# Reviewing a minibinder against Bacteroidales Cas2

The starting design was a helical, 90-residue minibinder set against the CRISPR-associated endoribonuclease Cas2 from Bacteroidales. All structures and binding effects described here were computed, and none was measured.

Target sequence: MWVFVFFDLPTETKHQRKQAAKFRKNLICDGFTMFQFSFYIRHCPSKENADVHIKRVKSFIPTDGVVGLLCVTDKQFGAMELFQGKSEKNLPIGSQQLELF

Starting design: SRAKEIREFALILLAYAEVGKDPDELASFFSSDPELQRIFEEFKEVIKEVQRRRDEGLIERIRKVREEYLDDDDDDDAEELLRRARRILQ

Predicted structure:
Amino acid sequence: MWVFVFFDLPTETKHQRKQAAKFRKNLICDGFTMFQFSFYIRHCPSKENADVHIKRVKSFIPTDGVVGLLCVTDKQFGAMELFQGKSEKNLPIGSQQLELF
Amino acid sequence: SRAKEIREFALILLAYAEVGKDPDELASFFSSDPELQRIFEEFKEVIKEVQRRRDEGLIERIRKVREEYLDDDDDDDAEELLRRARRILQ
């Protein structure tokens, strides 16, 4: 299973910037990797394990902004298509998924 | 904005130092972005030295540098964060 965390957090005030920085640090601390600037991913060995990490992320969501959580299977993750403009890019963790573990 | 993104990227790199994660896991993420790659290379030596020493006093000082930078008025850039982090290693 893969847990996706994607978000849009305000950074206009000092308090908001501190909350956004803390949220990103907490994700890194919980084993998430930055996949895109506001899109973090974590591999989980089971649905039960994924639910543990989803619960933890919910516990530190900032008071402002929008946070999305999604759990997908390894097969669904491997089917992800990435593009830069109209050119398709390889997943940095496709056949090298083991390099992230 | 792009300037805010670069600043947030620099803060994430220091968070890697604080948490003890290998920043090289980010290399493939921004390999096609020259500006983020430059920032990564400039912070990499600081991060690796902090991780090599791995003492609680140094980790706490890195955390404080991040927090103080976030408390300042919003005119500082990623180069200022790098200068503050380097002073910790001296």

The binder's helix 1 laid Phe9, Ile12 and Tyr16 across a hydrophobic patch formed by target Ile28, Met34 and Phe37, while its glutamates paired with target Arg24 and Lys25. Helix 2 lay against the target strand from Thr33 to Gln36, and helix 4 reached target Lys14, Lys18 and Ala21.

Each variant was made from, and compared with, the parent sequence, meaning the best design so far. Residues are the binder's unless marked as the target's.

## Glu8Phe, Leu26Asn and Glu67Gln

Glu8 formed a salt bridge with target Arg24, Leu26 in helix 2 rested on target Met34, and Glu67 had no stable contact. Given these mutations, the binder was predicted to bind far worse. No reliable pose emerged. Losing a charge pair and making a hydrophobic contact polar could both have contributed.

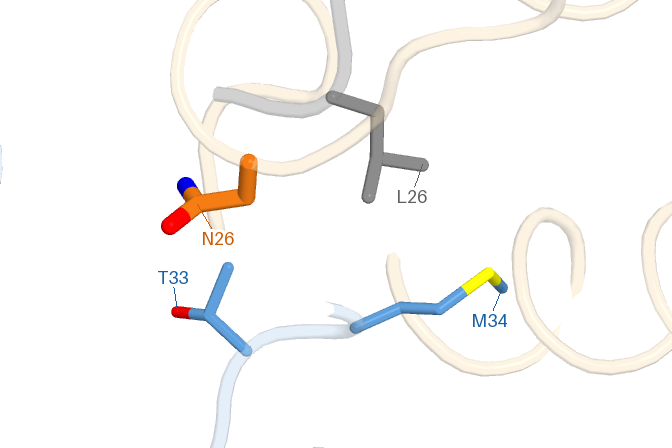
Leu26Asn overlaid on the parent's pose near target Thr33 and Met34, with the old side chain gray, the new one orange and target residues blue. The close-ups each come from a single predicted structure, whose polar contacts are dashed; the discussion ignores those that don't recur across predictions.

## Glu18Asp and Phe29Tyr

Glu18 in helix 1 paired with target Lys25, and Phe29 in helix 2 covered target Met34, Phe35 and Gln36. Introducing both mutations brought no real shift in predicted binding. Asp18 kept the salt bridge, suggesting that a shorter acid sufficed, while Tyr29 retained only target Met34. Neither was kept.

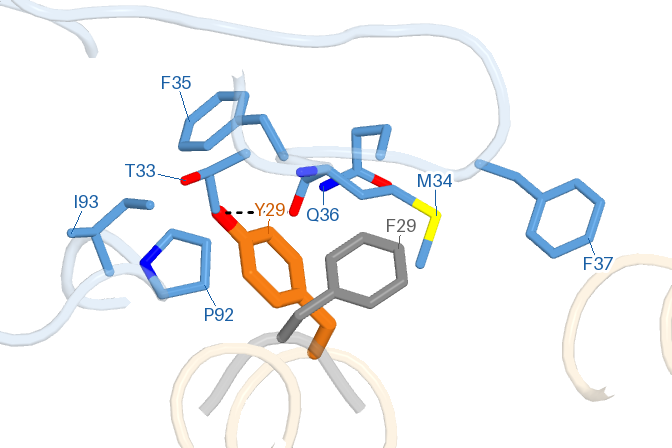
Phe29Tyr beside target Met34, Phe35 and Gln36.

## Tyr16Lys and Glu18Trp

Tyr16 lay against target Ile28, and Glu18 bridged to target Lys25. Predicted affinity for this pair was flagged as sharply down. The binder could not be placed with confidence. Adding a positive charge and removing an acid probably suited this basic target helix poorly.

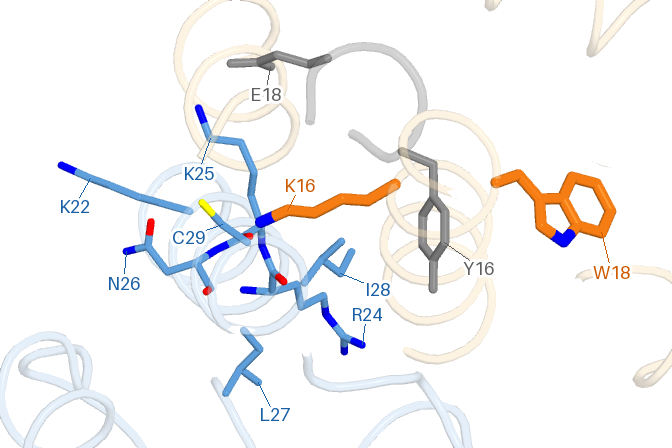
Tyr16Lys and Glu18Trp overlaid on the parent's pose near target Lys25 and Ile28.

## Ile12Phe and Asp72Glu

Ile12 nestled among target Arg24, Ile28 and Met34, while loop residue Asp72 grazed target Lys14. With these mutations, the binder was expected to bind far worse. It found no convincing pose. The phenyl ring may have been too bulky for the site, although its effect was not isolated.

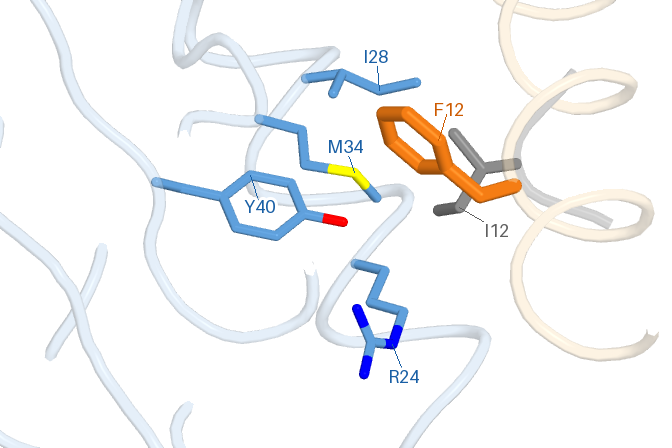
Ile12Phe among target Arg24, Ile28, Met34 and Tyr40.

## Ile12Met, Tyr16Val and Arg63His

Ile12 and Tyr16 both touched target Ile28, and Arg63 in helix 4 brushed target Lys25. Making these changes produced a decline in modelled binding. Met12 kept isoleucine's partners, but Val16 scarcely reached target Ile28, and hydrogen bonds to target Phe32 and Thr33 disappeared. Valine was perhaps too small to replace the ring.

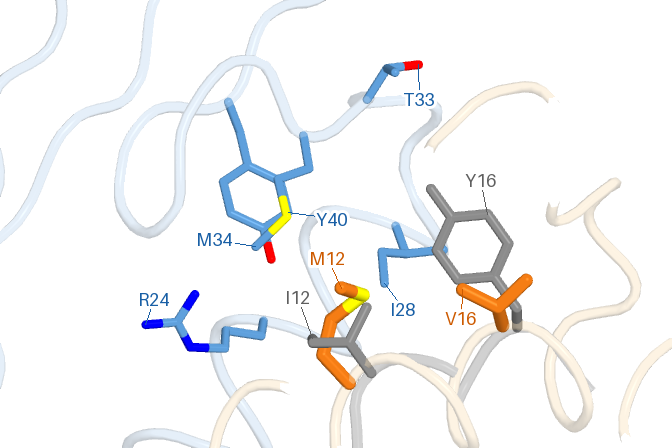
Ile12Met and Tyr16Val near target Arg24, Ile28 and Met34.

## Lys4Glu and Asp72Pro

Lys4, early in helix 1, formed a salt bridge with target Glu12, and Asp72 lightly touched target Lys14. Computed affinity registered a drop. Pro72 settled against target Lys14 and Arg17, but the Lys4 bridge vanished, as did one between Asp71 and target Lys18. The added packing apparently could not repay those losses.

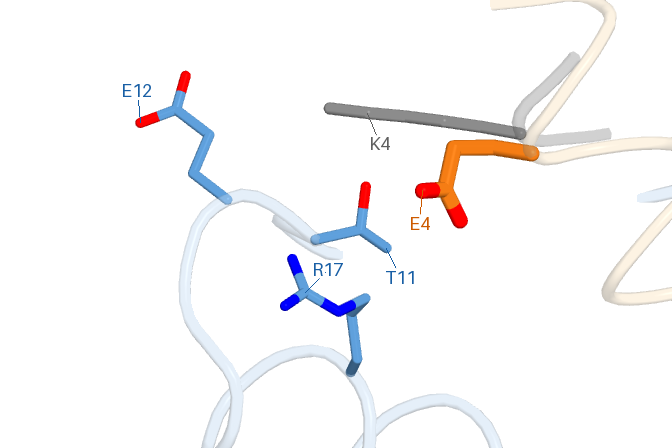
Lys4Glu near target Thr11, Glu12 and Arg17.

## Glu8Tyr and Val19Asn

Glu8 paired with target Arg24, and Val19, at the end of helix 1, touched target Cys29. A binder given both mutations was predicted to bind far worse. No dependable pose was found. This second aromatic replacement of Glu8 suggested that its salt bridge mattered, though neither replacement was made alone.

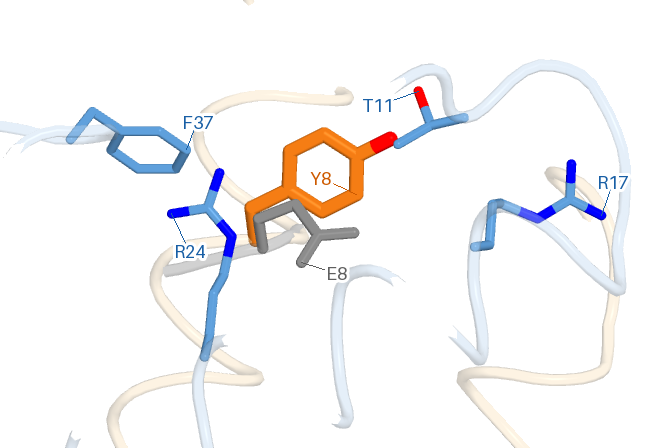
Glu8Tyr overlaid on the parent's pose near target Arg24 and Phe37.

## Ala15Asp and Gly57Glu

Ala15 in helix 1 touched target Lys25, while Gly57 in helix 4 had no lasting contact. Introducing the two acids yielded an improvement in predicted binding. Asp15 lay against target Lys25 and Ile28, Ile12 gained target Tyr40, and Ser28 gained target Pro92. Asp15 plausibly complemented the basic surface, although no salt bridge appeared, and Glu57, still without a partner, may have steadied its helix. Both mutations entered the parent sequence.

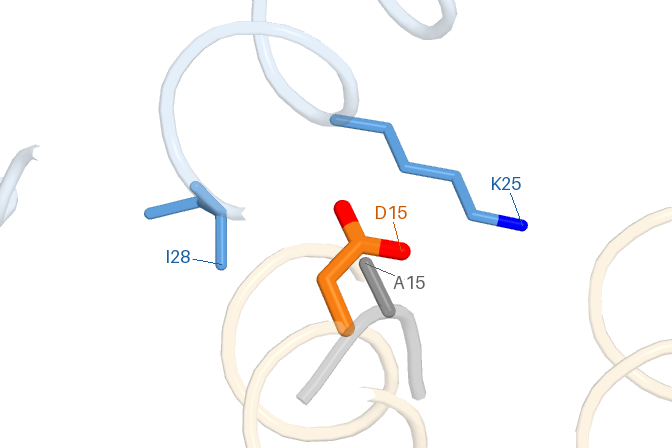
Ala15Asp beside target Lys25 and Ile28.

## Glu5Met and Lys21Met

Glu5 in helix 1 rested on target Phe37. Lys21, in the following loop, touched target Ile28 and hydrogen-bonded to the target's Thr33 and Phe32 backbone. Predicted affinity came back steeply down. Met5 kept its contact, but Met21 merely leaned on target Thr33. Losing the lysine's hydrogen bonds was a likely cause.

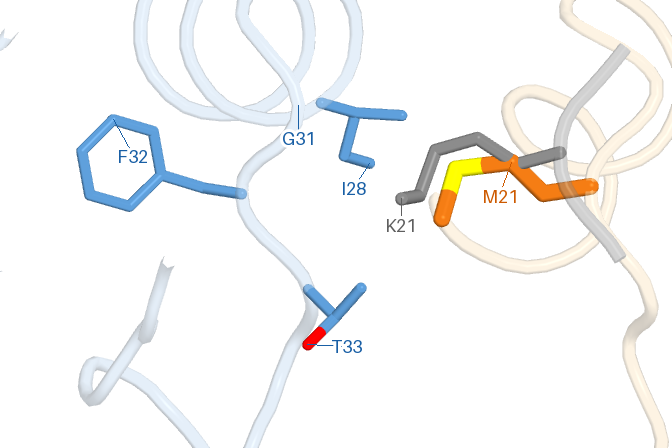
Lys21Met near target Ile28, Phe32 and Thr33.

## Leu11Ala and Phe30Pro

Leu11 in helix 1 skimmed target Arg24, and Phe30 in helix 2 contacted target Met34, Gln36 and Phe37. With these replacements, the binder was expected to bind worse. Ala11 made no stable contact, and Pro30 retained only target Phe37. Proline offered less surface and may have distorted the helix.

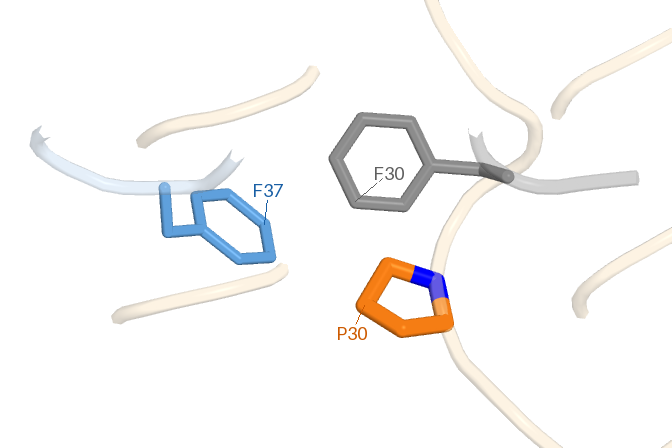
Phe30Pro near target Phe37, with the parent overlaid on the new pose.

## Glu5Gln, Ser28Pro and Ser32Gly

Glu5 touched target Phe37, Ser28 in helix 2 touched target Pro92, and loop residue Ser32 hydrogen-bonded to target Gln84. Introducing all three led to a decline in computed binding. Gln5 and Pro28 kept those partners, while Gly32 lost the hydrogen bond. That loss, or strain from a proline within a helix, might explain the result.

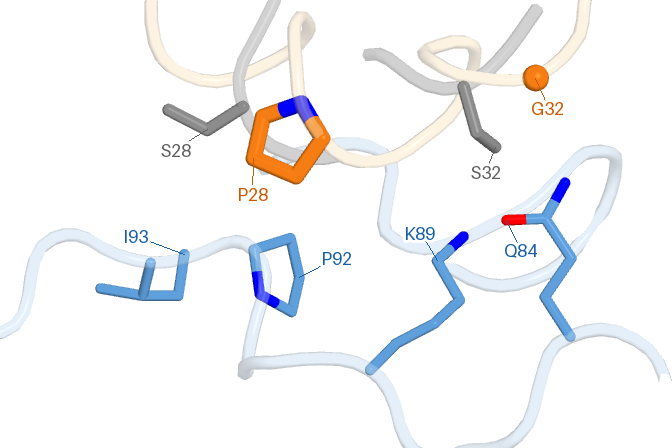
Ser28Pro and Ser32Gly near target Gln84 and Pro92.

## Phe29Val, Ser32Gly and Asp55Ser

In the parent sequence, Phe29 now touched target Thr33, Phe35 and Pro92. Ser32 bonded to target Gln84, and loop residue Asp55 had no regular partner. Predicted affinity read essentially flat. Val29 instead met target Met34 and Phe37, while Phe30 lost its packing, so gains and losses may have cancelled. The variant was not retained.

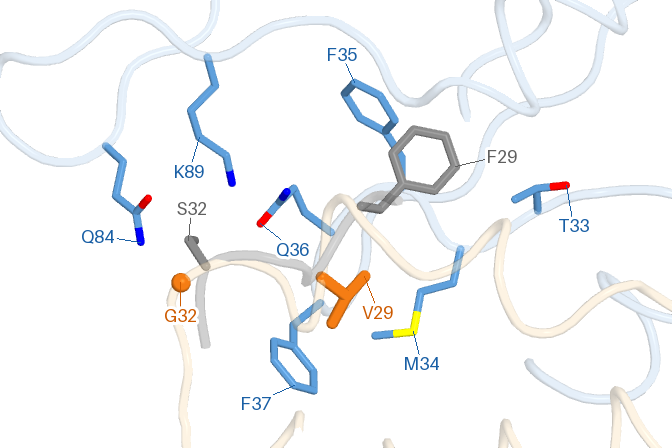
Phe29Val and Ser32Gly near target Met34, Phe37 and Gln84.

## Ser28Lys and Arg66Phe

Ser28 touched target Pro92. Arg66 in helix 4 hydrogen-bonded to the backbone of target Ala21 and lay against target Lys25 despite their like charges. Given this pair, the binder was predicted to bind far worse. Neither new residue held a contact, and the pose shifted, suggesting that one or both originals had helped seat the binder.

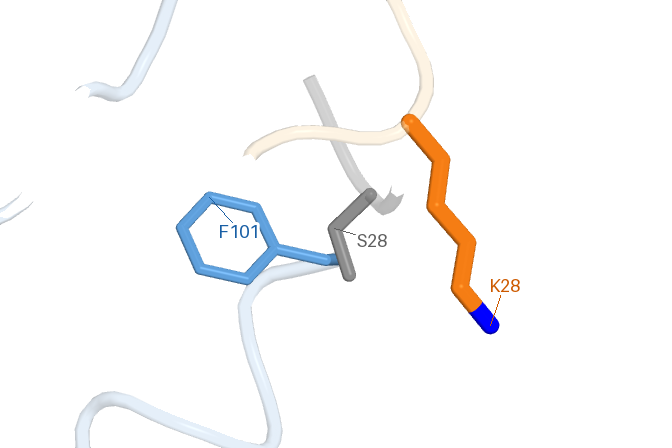
Ser28Lys with target Phe101, with the parent overlaid on the new pose.

## Glu5Met and Lys21Arg

Glu5 lay on target Phe37, and Lys21 bonded to target Phe32 and Thr33. Introducing these mutations gave weaker modelled binding. Arg21 preserved both hydrogen bonds and added one to the backbone of target Ile28, but Ile12 lost target Tyr40 and Tyr16 lost its bond to the backbone of target Met34. With the same Glu5Met background, arginine cost less than methionine had, probably because it could still donate hydrogen bonds.

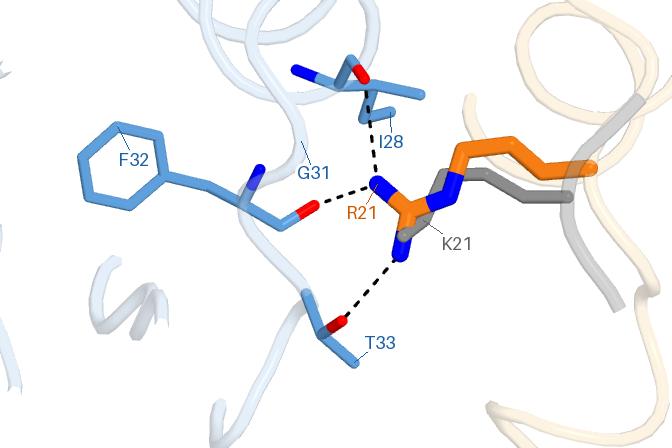
Lys21Arg near target Ile28, Gly31, Phe32 and Thr33.

## Glu5Trp and Lys21Gln

This variant also altered Glu5, on target Phe37, and Lys21, beside target Ile28, Phe32 and Thr33. Computed affinity was flagged as down. Trp5 stayed on target Phe37, while Gln21 bonded to the backbone of target Ile28 and Phe32 but lost target Thr33. The pose moved, possibly to accommodate the large indole or the shorter donor.

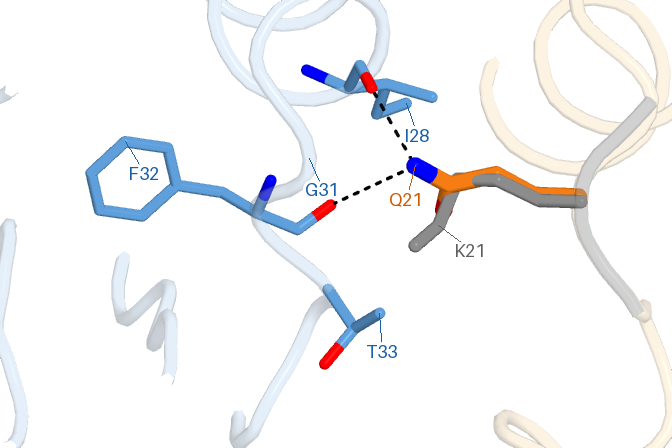
Lys21Gln near target Ile28, Phe32 and Thr33.

## Glu5Gln, Phe29Val and Ser32Gly

Glu5 contacted target Phe37, Phe29 contacted target Thr33, Phe35 and Pro92, and Ser32 bonded to target Gln84. Given this combination, the binder was predicted to bind better. Gln5 kept its partner, Val29 fitted against target Met34, Gln36 and Phe37, and Ser28 gained a hydrogen bond to the backbone of target Phe35. Gly32 only grazed target Gln84.

The earlier Val29 variant differed only in keeping Glu5 and carrying Asp55Ser, so Gln5, the retained Asp55 or both made the difference. A neutral amide may have suited the target's aromatic ring better than an acid. All three mutations joined the parent sequence.

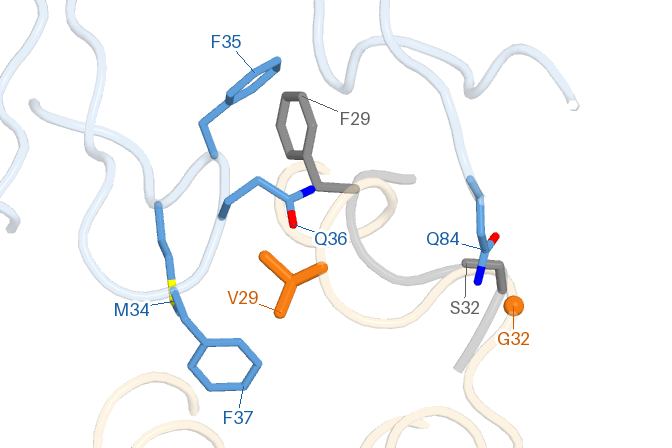
Phe29Val and Ser32Gly near target Met34, Gln36, Phe37 and Gln84, with the parent overlaid on the new pose.

## Lys21Arg and Asp75Leu

Lys21 now hydrogen-bonded to target Thr33, and loop residue Asp75 formed a salt bridge with target Arg17. Introducing both mutations brought a decline in predicted binding. Arg21 added bonds to the backbone of target Ile28 and Phe32, but Leu75 only rested against target Arg17. The lost charge pair probably contributed, although arginine had also appeared in an earlier decline.

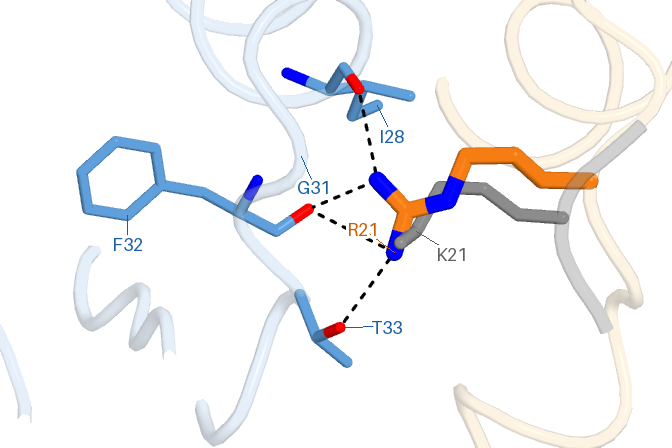
Lys21Arg beside target Ile28, Phe32 and Thr33.

## The final design and what the predictions favored

The best design carried Glu5Gln, Ala15Asp, Phe29Val, Ser32Gly and Gly57Glu. It was predicted to bind far better than the starting design, with a confidently modelled interface.

Final design: SRAKQIREFALILLDYAEVGKDPDELASVFSGDPELQRIFEEFKEVIKEVQRRRDEELIERIRKVREEYLDDDDDDDAEELLRRARRILQ

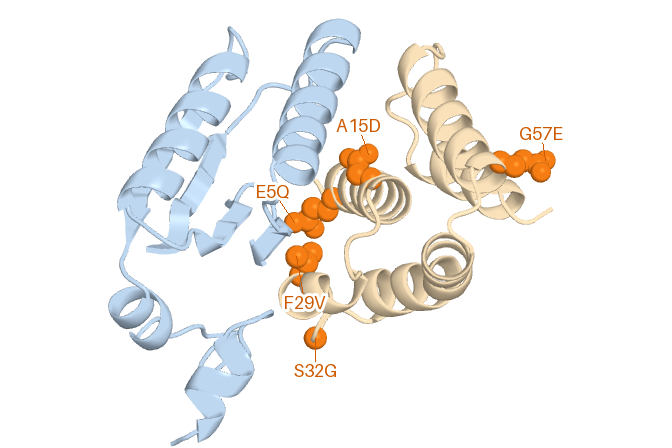
The final complex, with the target pale blue, the binder pale orange and side chains that differ from the start as orange spheres.

The predictions favored a hydrophobic center bordered by acids, although mutations always came in groups and individual roles remained inferences. Phe9, Ile12, Tyr16, Val19, Leu26 and Val29 covered the patch around target Ile28, Met34 and Phe37. Position 12 appeared to suit a medium aliphatic side chain and position 16 an aromatic one, while position 29 accepted either kind. Acids at 8, 15, 18, 71 and 75 complemented target Arg17, Lys18, Arg24 and Lys25. Lys21, Glu25, Ser28 and Arg66 supplied hydrogen bonds around the edge, and every variant replacing Lys21 fared worse.

The predictions argued against trading interface acids for hydrophobic residues, placing a ring at position 12, shrinking Tyr16, making the hydrophobic contacts polar, removing the edge hydrogen bonds, or putting proline in helix 2.